Editing a minibinder against a Pseudomonas Hpt domain-containing protein

The starting design is a 64-residue helical minibinder that lays its first and fourth helices against a helical face of the target, an Hpt domain-containing protein from Pseudomonas. Every structure and outcome here comes from prediction, and nothing has been measured in an assay.

Target: MKDTPLASISHTLRALPDDQPLLDDSLLDTLDAILGEELQEVVALFCGKLPGMVDTLLLSLRSGDHESIRHQAHNLKGSAGSMGALALTDLARRIEWQARQRQAIPAADAPSLAALAAATRSALAERYLAQPLPAAGEPARPSSLDTE

Starting binder: SLSRDEKIMELLRLYGPELPEEEYEKAEKKIIEVMEEKAEDYYEEIQDIFREYDLGEDIVLVLA

In silico complex, binder last:
Amino acid sequence: MKDTPLASISHTLRALPDDQPLLDDSLLDTLDAILGEELQEVVALFCGKLPGMVDTLLLSLRSGDHESIRHQAHNLKGSAGSMGALALTDLARRIEWQARQRQAIPAADAPSLAALAAATRSALAERYLAQPLPAAGEPARPSSLDTE
Amino acid sequence: SLSRDEKIMELLRLYGPELPEEEYEKAEKKIIEVMEEKAEDYYEEIQDIFREYDLGEDIVLVLA
């Protein structure tokens, strides 16, 4: 029986269409085979840097400076692409292209970018990291981990 | 498991297919030359090549 496709209207900012994955599983499996134990370190590095890259791109979007937008979108596209973050990479690529063409960037791209980045960070952390990430912008609290 | 040089070559094989064939061959040749010279700044040179060809330079830093 067909689900109602309109039930996804509450997706207000979803960049998670039913058929499009956040992550490229095949690329990540290959990267895991190449790196082995270093993969966790690579994932932690990316997840740690991602909020800052996104914030910087969001600031550029608010400024309307197409060169700044192009530069920051290119940076995000490269970092996300190497980690197999498919949906985030596609959005960054589109923003980069639009900035190179000096086109207005759709207003919906800012909340879509933030939502995709948060979902990507959570999915990578859940899959590869031993501990949950702290909330973006909040430092970890190692002393609160003592439960005996 | 793989040595660090082997990992670098596998990263090239993973990310490099997006390059035109000529650019892939140029990047590969440069990487092999750096590996053969055993320069003191080996990882910096490898990282520079990965950055030049958009091959995921940050991952090379983890290997250093």

On binder helix 1, K7, E10, L11 and L14 gather around target I34, while Y15 reaches target S82. On binder helix 4, I59 sits against target L31, L35 and V42, with V62 and L63 meeting target E38. Salt bridges join binder K7 to target E38 and binder D58 to target K49. Each mutant is built on, and compared with, the best design so far, the incumbent.

1. In the incumbent, Y15 rests against target S82 and hydrogen-bonds to its backbone, and I59 touches target L31, L35 and V42. Carrying Y15->Q + I59->D, the binder is predicted to interact far more weakly. No reliable pose emerges. A carboxylate among greasy side chains is probably costly, though losing the tyrosine may matter too.

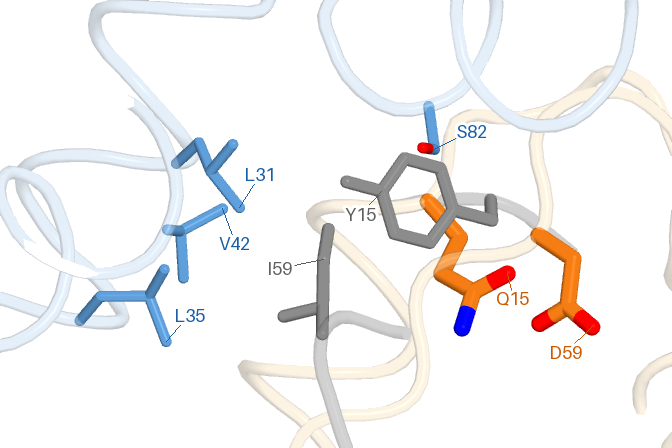
Binder edits I59->D and Y15->Q on the earlier pose, with old side chains gray, new ones orange, and target L31, L35, V42 and S82 blue. Each close-up shows one of several predicted models, with close polar atoms joined by dashes; some don't hold up in repeat predictions, and the text doesn't count them.

2. Y15->D + V62->I replaces the tyrosine at target S82 and a valine lying against target E38, E41 and V42. With this pair, the predicted hold loosens drastically, and the binder cannot be placed with confidence. I suspect the aspartate, a bigger chemical change than an extra methylene.

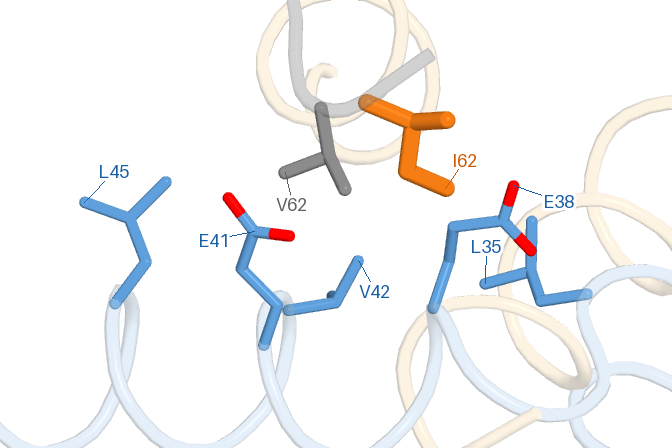
V62->I on the earlier pose, with target E38, E41, V42 and L45.

3. Consider K7->R + E10->K + L11->W + D54->E. The first three old residues touch target I34, and K7 also meets target L35, hydrogen-bonds to its backbone and pairs with target E38. D54 grazes target H74. The set badly hurts predicted binding and leaves the pose uncertain. Tryptophan may crowd the space around I34, but no edit is isolated.

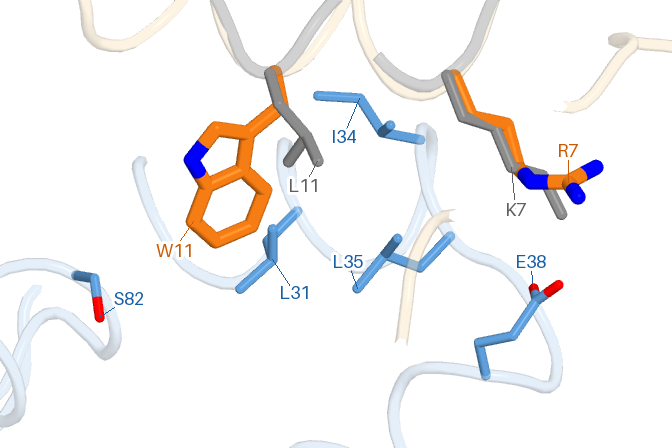
K7->R and L11->W on the earlier pose, with target I34, L35 and E38.

4. E10->P + L63->G alters residues resting on target I34 and E38, respectively. The mutant is predicted to perform far worse than the incumbent, with no dependable pose. Proline and glycine both tend to destabilize helices, so each of the contacting helices may suffer.

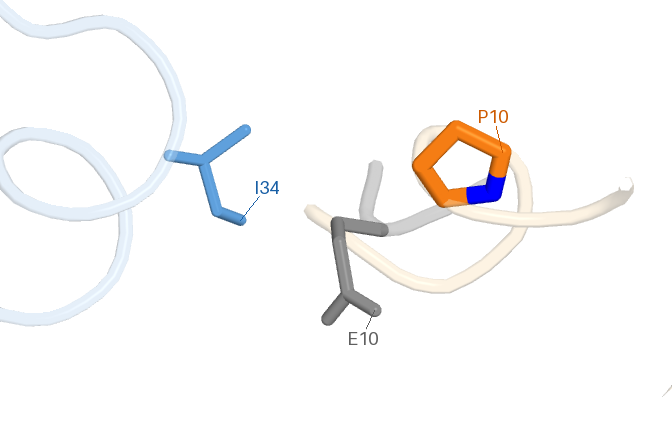
E10->P on the earlier pose, with target I34.

5. K7->N + E10->I + Y15->N + L63->E changes contacts with target I34, L35, E38 and S82. The modelled interaction loses much of its strength, and the docking is unresolved. Asparagine cannot keep the salt bridge, and a glutamate at 63 would face target E38, so electrostatics plausibly contributes.

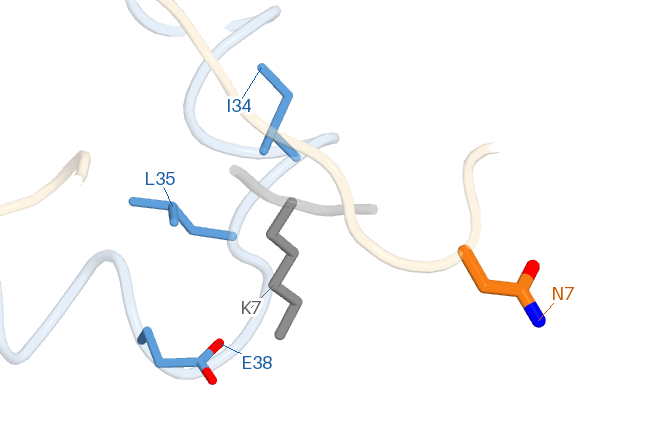
K7->N on the earlier pose, with target I34, L35 and E38.

6. Binder V34, in helix 2, and E44, in helix 3, make no steady target contact. Carrying V34->A + E44->P, the binder forms a predicted interaction that roughly matches the incumbent's. The new residues also stay clear, which may be why even proline is tolerated. Binder I59 gains target S82 and M83 without evident benefit, and the edits are not kept.

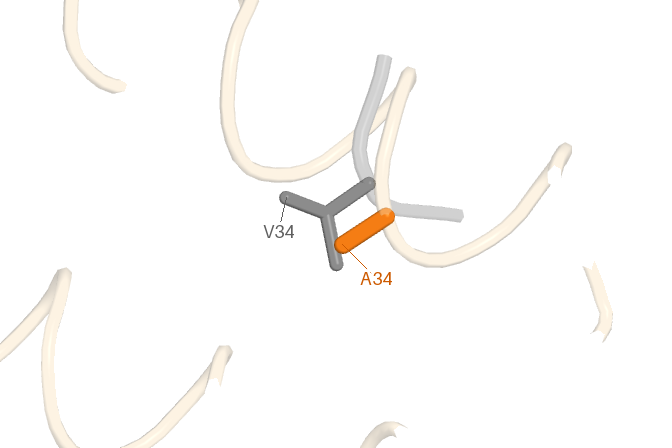
V34->A in the binder, with no target residue near enough to draw.

7. K7->M + I59->H replaces the lysine paired with target E38 and the isoleucine on target L31, L35 and V42. The hold is expected to loosen sharply, and no convincing complex forms. Methionine offers neither the charge nor the hydrogen bond of lysine, and histidine probably suits the aliphatic patch poorly.

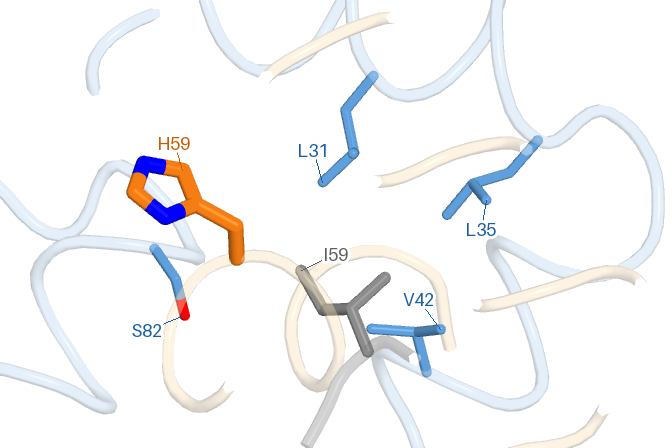
I59->H on the earlier pose, with target L31, L35 and V42.

8. Take L2->V + E10->K + L11->M + Y15->K. L2 brushes target I34, E10 and L11 lean on it, and Y15 meets target S82. Predicted binding suffers heavily, and the placement is unreliable. Loss of the tyrosine is a recurring suspect, although E10->K has also appeared in a weakened mutant.

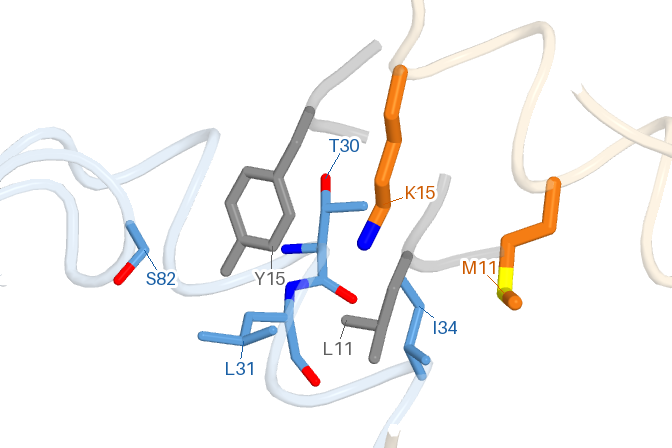
Y15->K and L11->M on the earlier pose, with target L31, I34 and S82.

9. Y15->F + G56->L removes the tyrosine hydroxyl and enlarges a loop glycine that only skims target S82. This mutant is predicted to perform worse than the incumbent. F15 touches target L27, L31 and S82, and L56 touches target S82 and M83. Binder L11 and D58 gain target L35 and L45, respectively, while I59 loses target L31. The hydrogen bond to S82 is gone, and the added packing may not repay it, though leucine could also strain the loop.

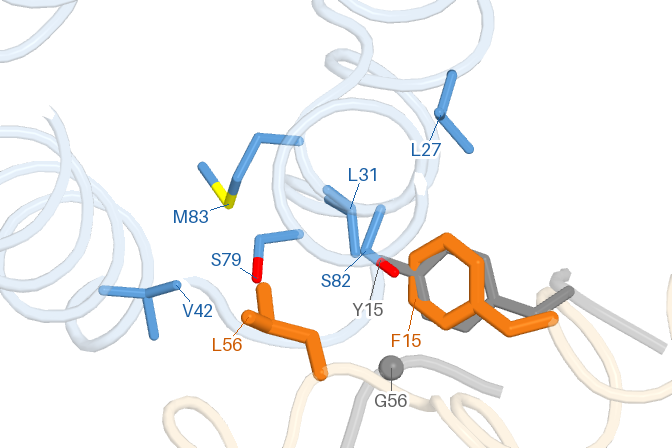
Y15->F and G56->L, with target L27, L31, S82 and M83.

10. L2->I + L14->D + Y15->L + D58->N alters the light touch on target I34, a leucine covering target T30, L31 and I34, the tyrosine at target S82 and the salt bridge to target K49. The predicted interaction falls far below the incumbent's, without a trustworthy pose. Charge against the nonpolar L31 and I34 is one likely cost among several.

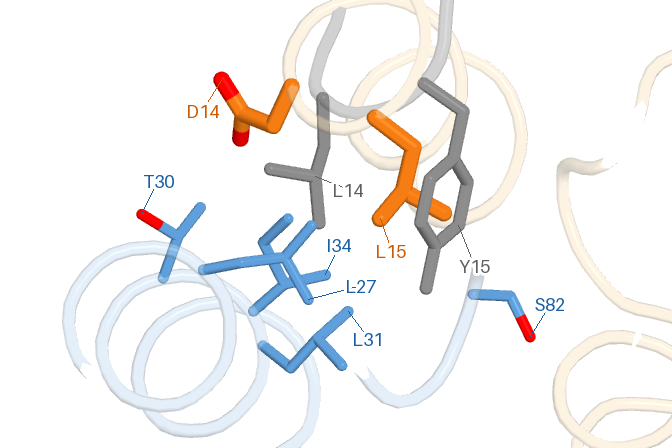
L14->D and Y15->L, with target T30, L31, I34 and S82.

11. D58 pairs with target K49, while L61 has no steady partner on the target. Carrying D58->F + L61->S, the binder forms a stronger predicted interaction and becomes the incumbent. F58 settles against target L45, F46, S79 and M83, and S61 just brushes target L45. Binder D54 gains a hydrogen bond to target H74 and L11 reaches target L35, while I59 lets go of target L31. Covering this largely hydrophobic patch probably outweighs the salt bridge, although the serine's share is unknown.

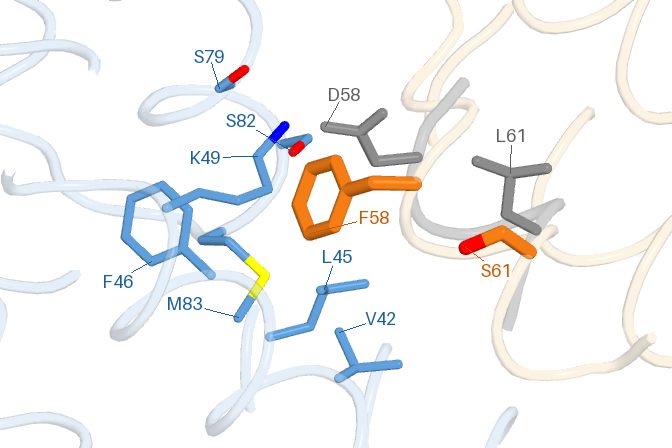
D58->F and L61->S, with target L45, F46, K49, S79 and M83.

12. L2->V + K7->L changes the residue grazing target I34 and the lysine engaging target I34, L35 and E38. With both present, the modelled hold slackens greatly and the pose becomes doubtful. Since L2 contributes little contact, the likelier cause is that leucine cannot make the lysine's polar interactions.

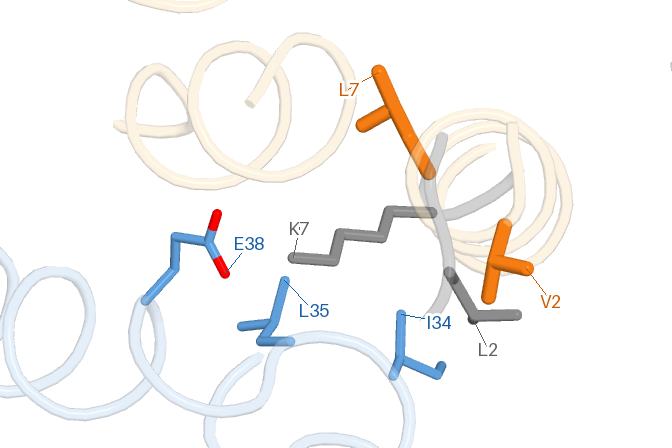
K7->L and L2->V on the earlier pose, with target I34, L35 and E38.

13. Now consider K7->P + E10->L + D54->F + F58->E, which replaces two residues on target I34, the hydrogen bond to target H74 and the ring beside target F46 and M83. It severely hurts predicted binding, and no pose is credible. Proline in helix 1 or charge on the hydrophobic patch could each be enough.

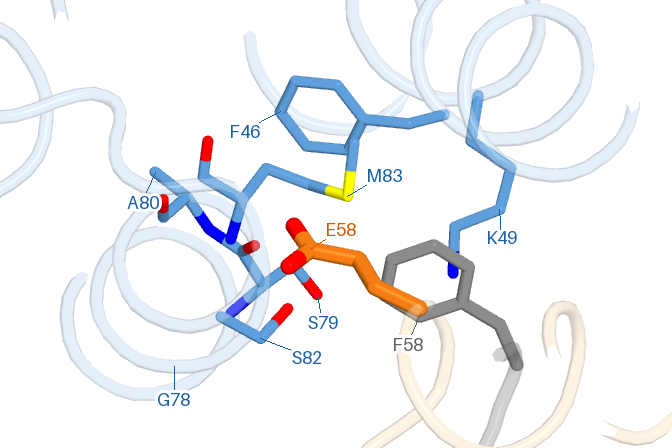
F58->E on the earlier pose, with target F46, K49, S79 and M83.

14. K29->R + V34->A + R51->A + G56->P changes binder residues in helices 2 and 3 and the loop before helix 4, none steadily touching the target in the incumbent. The mutant is predicted to perform better, and all four edits carry forward. Only P56 makes contact, against target S82. Proline may stiffen the loop leading to F58. Touching S82 seems insufficient in itself, since L56 did so in a weaker mutant, and the other edits may contribute.

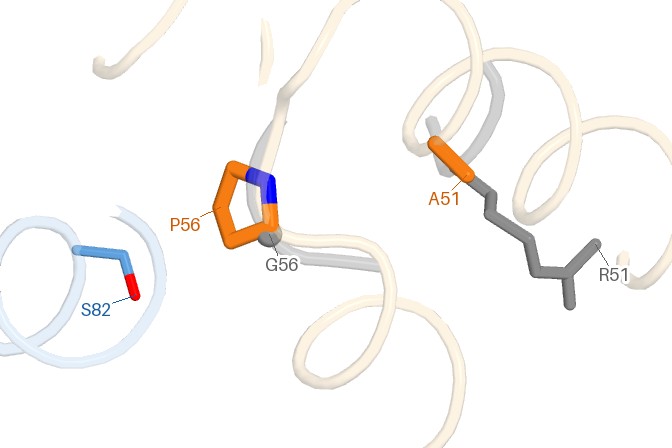
G56->P and R51->A, with target S82.

15. L11->D + F58->N puts polar groups in place of a leucine on target I34 and the phenylalanine on target L45, F46, S79 and M83. The computed interaction loses a great deal of strength, leaving no settled pose. Both contacting helices give up hydrophobic surface, which probably explains it.

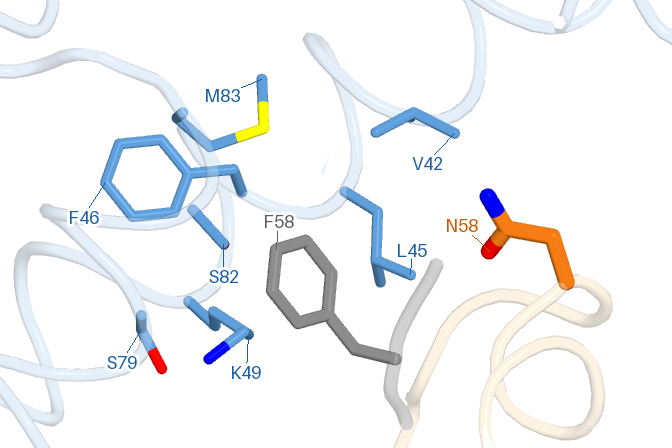
F58->N on the earlier pose, with target L45, F46, S79 and M83.

16. Binder S3, near the N-terminus, and E23, in helix 2, have no steady target contact. Carrying S3->T + E23->D, the binder about matches the incumbent in predicted binding. The replacements are conservative and likewise stay off the target, so the incumbent stands.

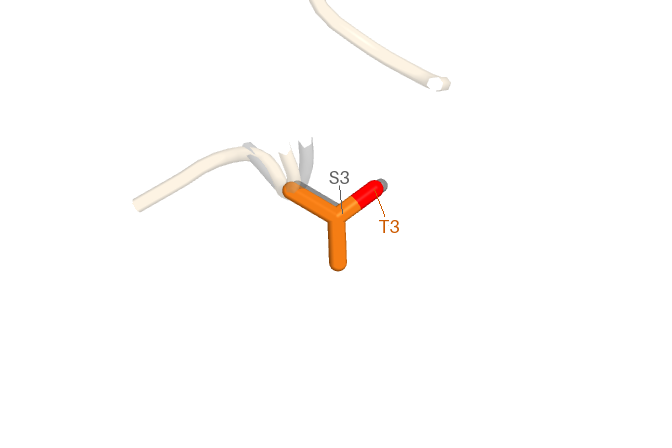
S3->T in the binder, with no target residue near enough to draw.

17. L2->F + V62->I enlarges residues that graze target I34 and rest on target E38, E41 and V42, respectively. The predicted hold stays much the same, and neither edit is kept. F2 now lies against I34 and I62 adds target L45, without apparent reward. That isoleucine is tolerated here points toward Y15->D as the trouble in mutant 2, though the background differs.

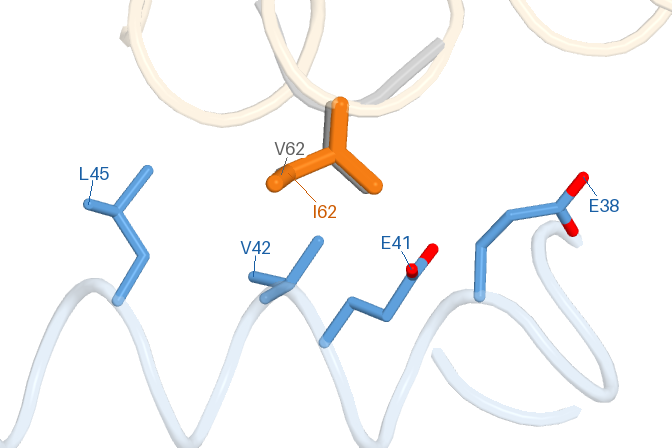
V62->I, with target E38, E41, V42 and L45.

18. Take E10->A + F58->G + I59->V + V62->A, shrinking side chains that touch target I34, the patch around F46, the L35 and V42 pair, and E38, E41 and V42, respectively. Predicted binding is much poorer. A10 and V59 keep their partners, but G58 merely skims target L45 and A62 retains only target E41. Binder K7 also loses its packing against target L35, and D54 its hydrogen bond to target H74. Stripping helix 4, especially of its ring, is the likely cause.

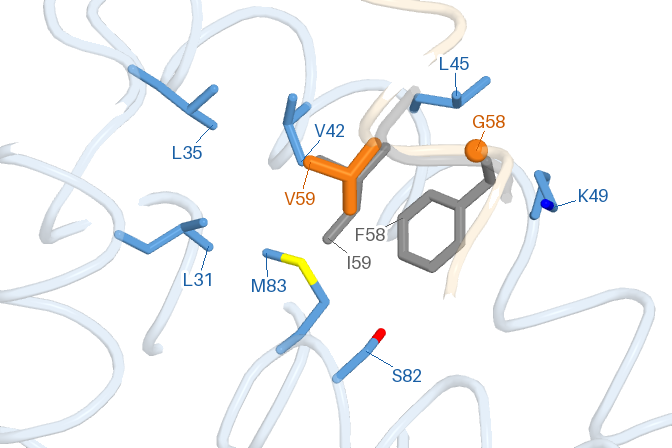
F58->G and I59->V, with target L35, V42, L45 and M83.

The best design overall is mutant 14, which carries D58->F + L61->S and K29->R + V34->A + R51->A + G56->P. Its interface is modelled with confidence, and it is predicted to bind far better than the start.

Final binder: SLSRDEKIMELLRLYGPELPEEEYEKAERKIIEAMEEKAEDYYEEIQDIFAEYDLPEFIVSVLA

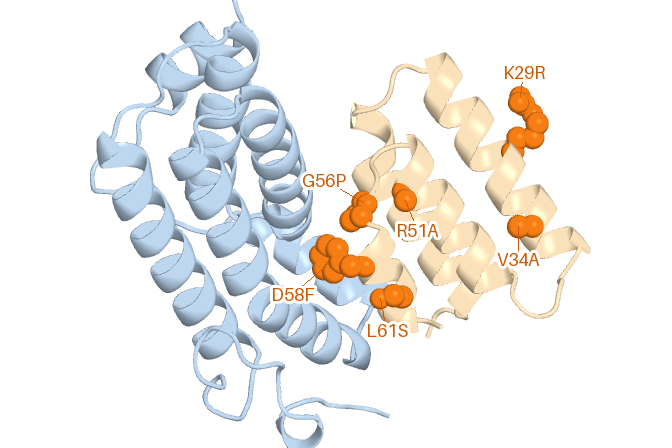
The final complex, with the target pale blue, the binder pale orange and the changed side chains as orange spheres.

The predictions favor hydrophobic cover of this target, supported by well-placed polar contacts, though every edit was tested in company. On binder helix 4, they favor an aromatic ring at 58 against target L45, F46 and M83, an aliphatic residue at 59 against target L35 and V42, valine or isoleucine at 62, and leucine at 63. On helix 1, they favor leucines at 11 and 14 around target I34, lysine at 7 for target E38 and the L35 backbone, and tyrosine at 15 for the backbone of target S82. In the binder's loop, the best design has D54 bonded to target H74 and P56 against target S82. The changes to avoid are charged or small polar residues at 11, 14, 58 and 59, proline or glycine in the contacting helices, and loss of K7 or Y15.